# Side-chain replacements in an antibody Fv against UspA

The target was the universal stress protein UspA from Rhodospirillales: MYKDILLAIDIDDKSSWTASAPIAIELAEKFGATLHVMVVIPTFGSSLVANFFPKGYEKKTMEEAAARLHTWTKANIPSGIKKQHIVGHGRVYEEILRGAKETDCDLIILCDRRTDADMLGHNADKVAHQAKQSVLIVRH

The starting antibody Fv was: VH: QVQLVQSGAEVKKPGSSVKVSCKASGGTFIYITYHWVRQAPGQGLEWIGRISVYNGRINYNQKFKGRATITADKSTSTAYMELSSLRSEDTAVYYCARSEYKLIKVSEYWGQGTLVTVSS VL: QIQLTQSPSSLSASVGDRVTITCSASSSLNFLYWYQQKPGKAPKAWIYYITILASGVPSRFSGSGSGTDYTLTISSLQPEDFATYYCQQDDDPPPTFGGGTKVEIK

Here is the predicted structure of the unmutated complex.
């Protein structure tokens, strides 16, 4: 059924993946799916913020995020599961939608935050509303 | 930096088939998709189908279901599109396009086009 | 499937003019793409994901929009910009293209 599963996480926030990652792993094992693990470096969309960063900052930041993601998957994803690493940079929900489209994923897994007060909860709602793929929102 | 070279123009009779090739040079991305698009003389663009190379999934425009066959050969970096049961309205330039996704960046490259003329 | 309606179908403008091309979708989109095609040539990807210029596209081009309404803008038209511009959606299968907008230089 599901053959390409996108798992969106925030490495720096364990609540974003401690519930969702085991579920994604179990589904990938059951379906023989490739697990596409994605982190998004958020932007604030402000040109003033962009002007304050040195040239090349974006590339270096993304390379650092990719290295951290590789370390995370080595520690948290069983070696028997086919996996790929994706780093996005932009609005979190838009990057998740784009990543799922460009990698031809048929399931998106992400965690809803414990609190409804932050932008990450809003991102899960936007992904669920706008995605063309199946979406699994993991709570708690 | 990726170049796509398509096979040459063809003249076909109604009821026959045509197979167009699209050879890519350069590029070593994991997320690669080939699209096939046609353009009838003096008209706009029409999507035929695609193949996602890394997972082998193929999607067709329903209009061409049963007539179009899309394949790719990873060892030669070549995509193919075959259209059967040709009719005069299939006369068009057939384009291949290759999309590559890396980091946040998508790059899309187009072949030069292959004119297929269907006439009796 | 999602229909894309481009307006105008053609236009003539002088070098230096600001040109705006619109694309209306029959239903809301997440992303929209723009292509440039010159006579006798293959299309070129021009703008990805509503706003992101393809490599080599001059900064006088911009894309904007959301929901069902999208625009491509050329802030100061140059002789090399005359071409036909197509919008495309790939949100809902099958991917579809607009009818094109032909930009001619006076």
């Amino acid at each position: 059924m599901y053959k390409d599963i996108l798992l969106a996480i925030d490495i720096d926030d364990k609540s974003s993946w401690t519930a969702s990652a085991p579920i994604a792993i179990e589904l990938a094992e059951k379906f023989g799916a490739t697990l596409h693990v994605m982190v998004v470096i958020p932007t604030f969309g402000s040109s003033l913020v962009a002007n304050f960063f040195p040239k090349g900052y974006e590339k270096k930041t993304m390379e650092e995020a990719a290295a951290r993601l590789h370390t995370w998957t080595k520690a948290n994803i069983p070696s028997g599961i086919k996996k790929q690493h994706i780093v996005g940079h932009g609005r979190v929900y838009e990057e998740i939608l784009r990543g799922a489209k460009e990698t031809d994923c048929d399931l998106i897994i992400l965690c809803d935050r414990r609190t409804d007060a932050d932008m990450l909860g809003h991102n899960a709602d936007k992904v669920a509303h706008q995605a063309k793929q199946s979406v699994l929102i993991v709570r708690h | 930096q990726v170049q796509l070279v398509q096979s040459g123009a063809e003249v076909k009779k109604p009821g026959s088939s045509v197979k167009v090739s699209c050879k890519a040079s350069g590029g070593t991305f994991i997320y690669i998709t080939y699209h096939w698009v046609r353009q009838a003389p003096g008209q706009g663009l029409e999507w035929i189908g695609r193949i996602s190379v890394y997972n082998g999934r193929i999607n067709y425009n329903q209009k061409f279901k049963g007539r179009a066959t899309i394949t790719a050969d990873k060892s030669t970096s070549t995509a193919y599109m075959e259209l059967s049961s040709l009719r005069s309205e299939d006369t068009a330039v057939y384009y291949c396009a290759r999309s590559e996704y890396k980091l946040i960046k998508v790059s899309e490259y187009w072949g030069q086009g292959t004119l297929v003329t269907v006439s009796s | 499937q999602i229909q894309l309606t481009q307006s105008p179908s053609s236009l003539s403008a002088s070098v230096g003019d600001r040109v705006t091309i619109t694309c209306s979708a029959s239903s809301s989109l997440n992303f929209l793409y723009w292509y440039q095609q010159k006579p006798g040539k293959a299309p070129k990807a021009w703008i990805y994901y509503i706003t992101i210029l393809a490599s080599g596209v001059p900064s006088r081009f911009s894309g904007s929009g959301s929901g069902t309404d999208y625009t491509l803008t050329i802030s100061s038209l140059q002789p090399e910009d005359f071409a036909t511009y197509y919008c495309q959606q790939d949100d809902d299968p099958p991917p579809t293209f607009g009818g094109g907008t032909k930009v001619e230089i006076k």

The prefixes H: and L: mark the binder's heavy and light chains, and unprefixed residues belong to the target. Numbering is sequential along each chain.

The site combined a strand surface (H36 and Q84 to G88), a helix (including R98, K101, E102 and T103) and an acidic cluster (D4, D104 and D106). All structures and binding effects were computed, not measured. Each candidate was compared with the baseline, the best design up to that point.

## 1. H:Y31W

In CDR-H1, H:Y31 hydrogen-bonded to H36 and rested against H36, Q84 and T103. Tryptophan brought a large predicted loss. No reliable pose emerged, but the bigger ring may have been unable to fit or to reproduce the hydrogen bond.

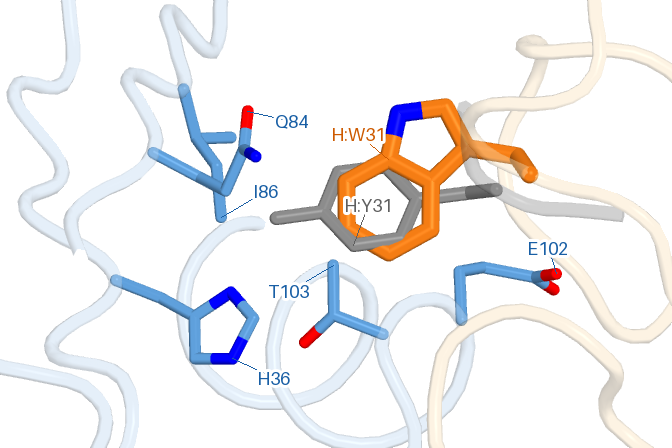
H:Y31W laid onto the baseline pose near H36, Q84 and T103, with the old side chain gray, the new one orange and target residues blue. Here and below, any dashes link polar atoms that lie close in one sampled model; some don't hold up in repeat predictions, and the text doesn't count them.

## 2. H:Y31T

The same tyrosine beside H36 became threonine, which was also expected to hurt greatly. The pose was again uncertain. Threonine's hydroxyl has a much shorter reach, so the two candidates together suggested a need for tyrosine's particular shape and hydroxyl placement.

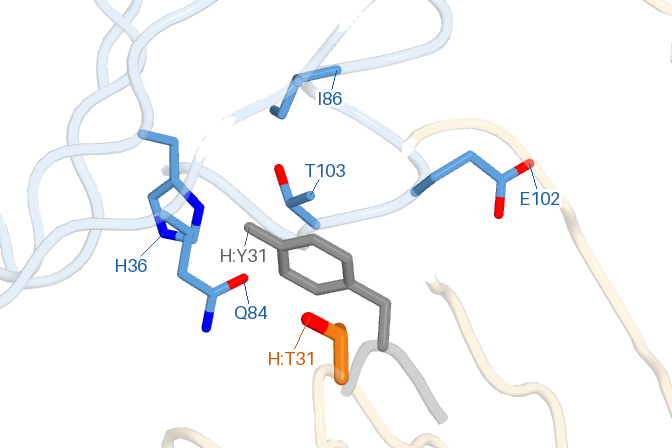
H:Y31T with H36, Q84 and T103.

## 3. L:N30S

L:N30 in CDR-L1 hydrogen-bonded to the backbone of Q130. Serine was predicted to destabilize the complex severely. The binder could not be placed with confidence, though serine was plausibly too short to reach that backbone.

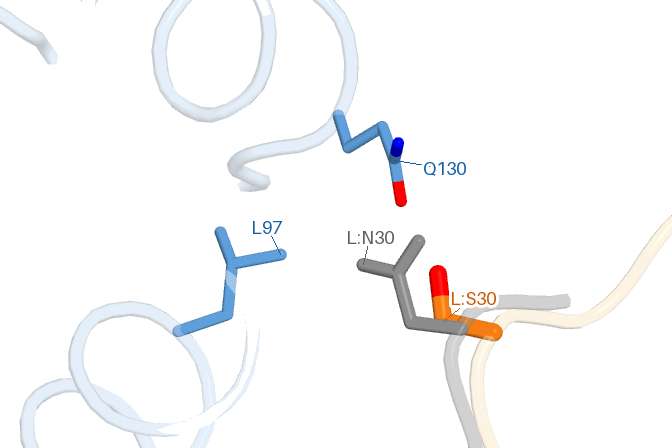
L:N30S with L97 and Q130.

## 4. H:Y54H

H:Y54 in CDR-H2 leaned on H36. Histidine gave a predicted gain and entered the baseline. It lay against T103 and hydrogen-bonded to its backbone, while H:R57 gained packing against D104. The smaller ring probably put a nitrogen where the backbone could use it.

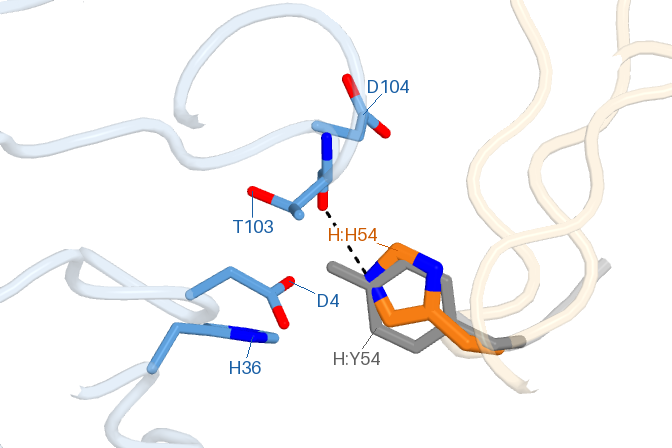
H:Y54H with H36, T103 and D104.

## 5. H:I104G

H:I104 in CDR-H3 touched M62, G88, H89 and E95, and its backbone hydrogen-bonded to R98. Glycine was expected to help and was carried forward. Those contacts gave way to a backbone-to-backbone hydrogen bond with V87. Glycine's small size and flexibility likely let the loop meet the target strand directly, outweighing the lost packing.

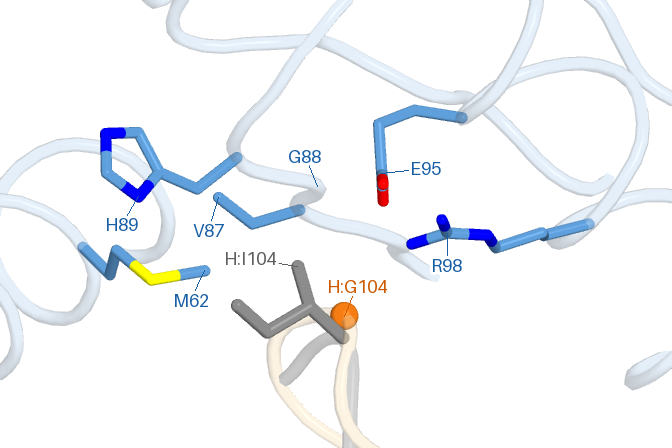
H:I104G with M62, V87, G88 and R98.

## 6. H:Y101W

H:Y101 in CDR-H3 sat between strand and helix, against I86, G99, E102 and T103. The change to tryptophan was a predicted loss. The new ring kept those partners, but H:V106 lost contact with E102, suggesting that the added bulk disturbed the loop.

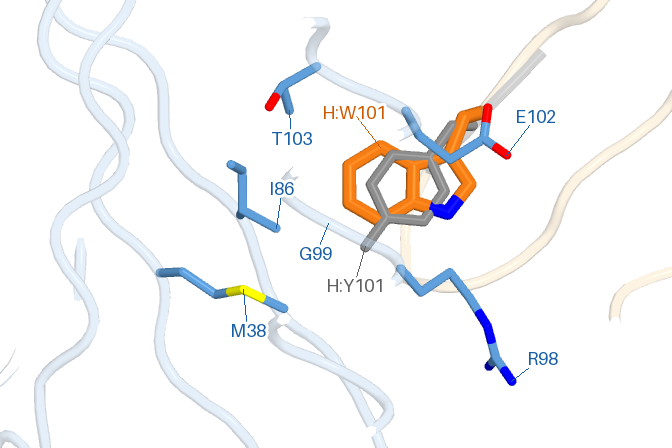
H:Y101W with I86, G99, E102 and T103.

## 7. H:L103N

H:L103, also in CDR-H3, contacted M62. Asparagine left predicted binding essentially unchanged and was not kept. It still touched M62, so this contact apparently did not require a hydrophobic side chain.

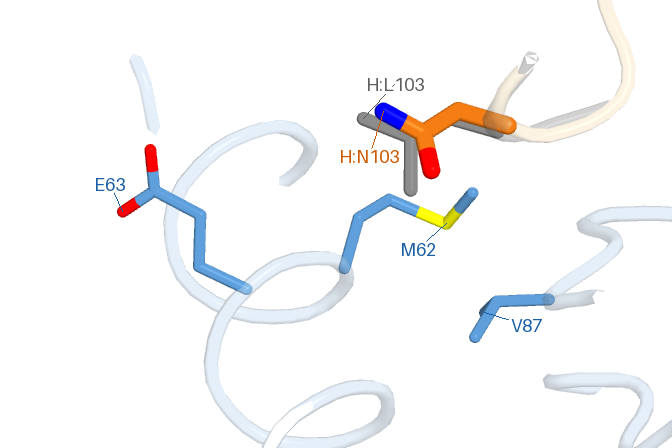
H:L103N with M62, E63 and V87.

## 8. L:Y49E

L:Y49 in CDR-L2 lay against R98 and hydrogen-bonded to E102. Glutamate was expected neither to help nor to hurt, and tyrosine stayed. The acid formed a salt bridge with R98, which also gained contact with H:Y101 and lost it with L:F31. The charge pair may have just repaid the tyrosine's lost interactions.

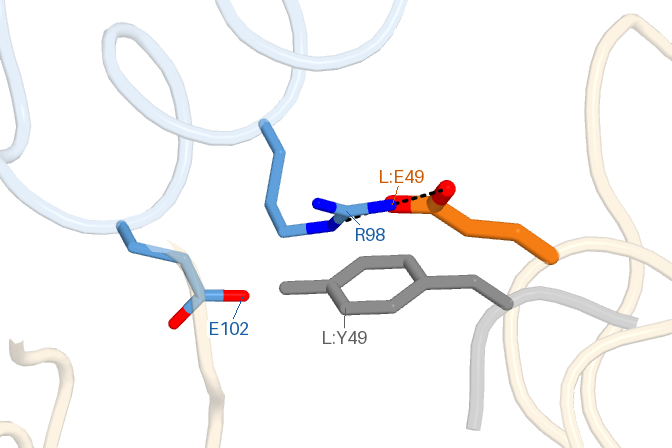
L:Y49E with R98 and E102.

## 9. H:F29A/L:I52E

H:F29 in CDR-H1 had no consistent target partner, and L:I52 in CDR-L2 only grazed R98. Together, the replacements were predicted to stabilize the complex, and both joined the baseline.

L:E52 formed a salt bridge with R98 and L:D92 gained one with K132, while H:A29 still lacked a lasting contact. Better charge pairing was a plausible cause, but neither replacement was tested alone.

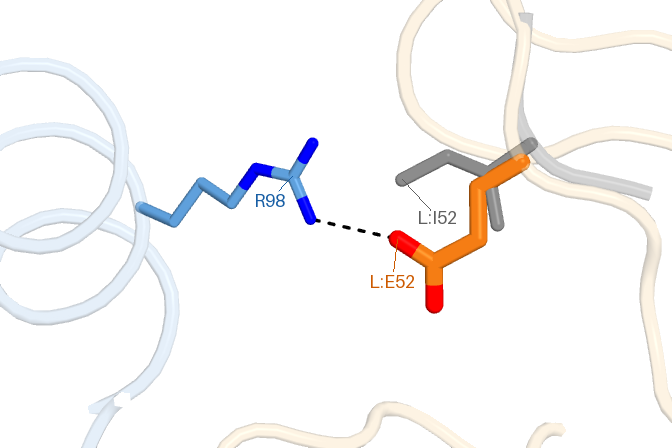
L:I52E with R98.

## 10. H:Y101L/L:Y49R

H:Y101 spanned I86, G99, E102 and T103, while L:Y49 touched R98 and E102 and hydrogen-bonded to the latter. This pair produced a large predicted loss.

Leucine reached only E102, arginine put positive charge beside R98, and L:F31 and L:D91 lost their packing contacts. Poorer filling and charge repulsion could both have contributed, in unknown shares.

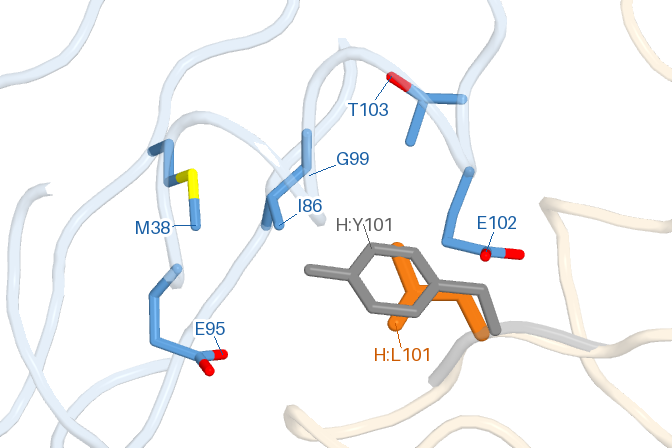
H:Y101L with I86, G99, E102 and T103.

## 11. H:R57Y

H:R57 in CDR-H2 made salt bridges with D4, D104 and D106 and hydrogen-bonded to the D104 backbone. Tyrosine was expected to hurt badly. It found no stable partner, the binder shifted, and H:S52 and H:N55 lost contacts with D104. The arginine's charge had probably anchored the loop to the acidic cluster.

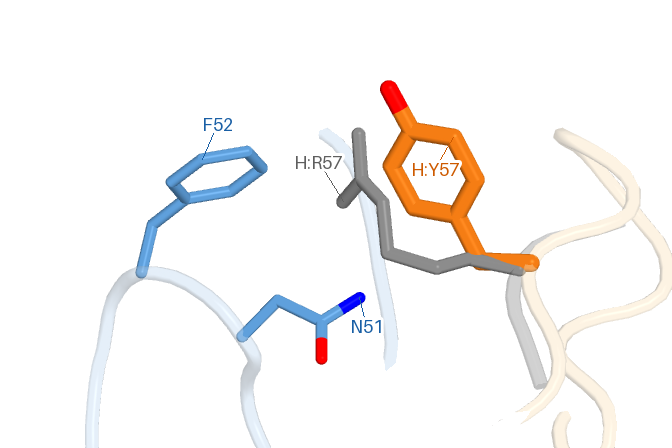
H:R57Y with the old binder laid onto the new pose, showing target residues N51 and F52.

## 12. H:N55K

Nearby, H:N55 hydrogen-bonded to D4 and D104. Lysine was predicted to destabilize the complex. It made salt bridges with D4 and D106 and a hydrogen bond to the D104 backbone, but H:R57 lost those very interactions. The second positive side chain appeared to compete with the first.

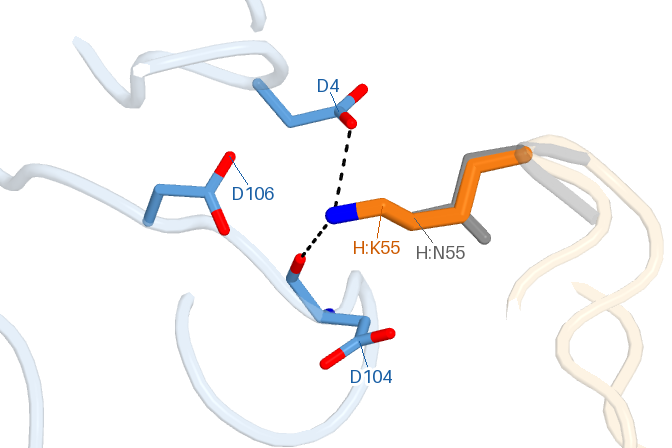
H:N55K with D4, D104 and D106.

## 13. L:F31V

L:F31 in CDR-L1 rested on L97 and R98. With valine there was no clear predicted gain or loss, so the baseline stood. Valine made no persistent contact, and the salt bridge from L:D92 to K132 disappeared. New contacts, from H:Y101 to R98 and from the L:D90 backbone to K101, may have compensated.

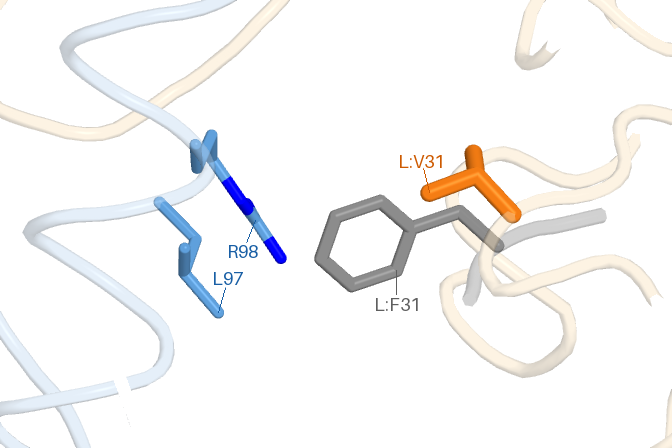
L:F31V with L97 and R98.

## 14. H:I30L/L:Y49L

H:I30 in CDR-H1 brushed Q84, while L:Y49 engaged both R98 and E102. The two leucines amounted to a predicted loss.

H:L30 settled against Q84, and L:L49 kept R98 but lost E102. In addition, L:E52 came near the like-charged E95, and L:D92 lost its salt bridge. These polar changes may explain the result, but neither replacement could be blamed individually.

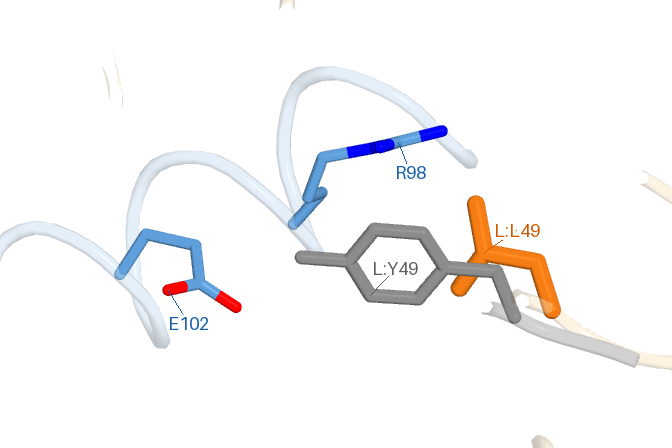
L:Y49L with R98 and E102.

## The final design and what the target wants

The best design carried H:F29A/H:Y54H/H:I104G/L:I52E, a large predicted gain over the start.

Its sequence was: VH: QVQLVQSGAEVKKPGSSVKVSCKASGGTAIYITYHWVRQAPGQGLEWIGRISVHNGRINYNQKFKGRATITADKSTSTAYMELSSLRSEDTAVYYCARSEYKLGKVSEYWGQGTLVTVSS VL: QIQLTQSPSSLSASVGDRVTITCSASSSLNFLYWYQQKPGKAPKAWIYYITELASGVPSRFSGSGSGTDYTLTISSLQPEDFATYYCQQDDDPPPTFGGGTKVEIK

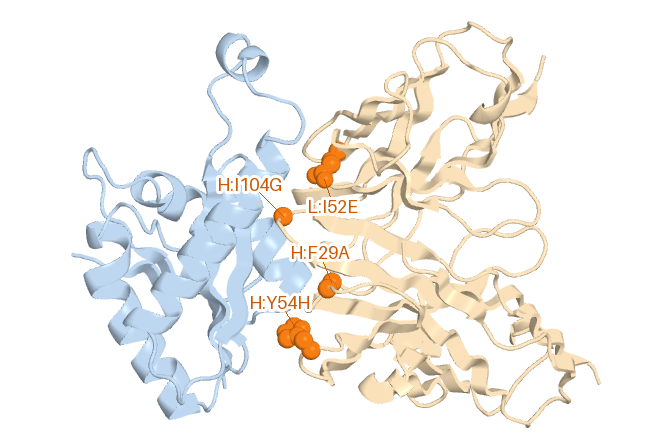
The final complex, with the target pale blue, the binder pale orange and side chains that differ from the start as orange spheres.

At the acidic cluster, the predictions favored arginine at H:57, supported by neutral hydrogen-bonding neighbors: asparagine at H:55 and histidine at H:54. Across the strands and helix, they favored tyrosines at H:31 and H:101, with glycine at H:104 for backbone pairing with V87.

On the light chain, they favored asparagine at L:30 facing Q130. The best design also matched the acids L:E52, L:D90 and L:D92 to R98, K101 and K132, although their separate contributions were not tested. H:103 and L:31 each tolerated a replacement, and L:49 accepted tyrosine or glutamate.

The predictions argued against enlarging either key tyrosine, shortening H:Y31 or L:N30, removing the charge at H:57, or adding a competing lysine beside it. Less certainly, because the evidence came from paired replacements, they disfavored leucine at H:101 and arginine or leucine at L:49.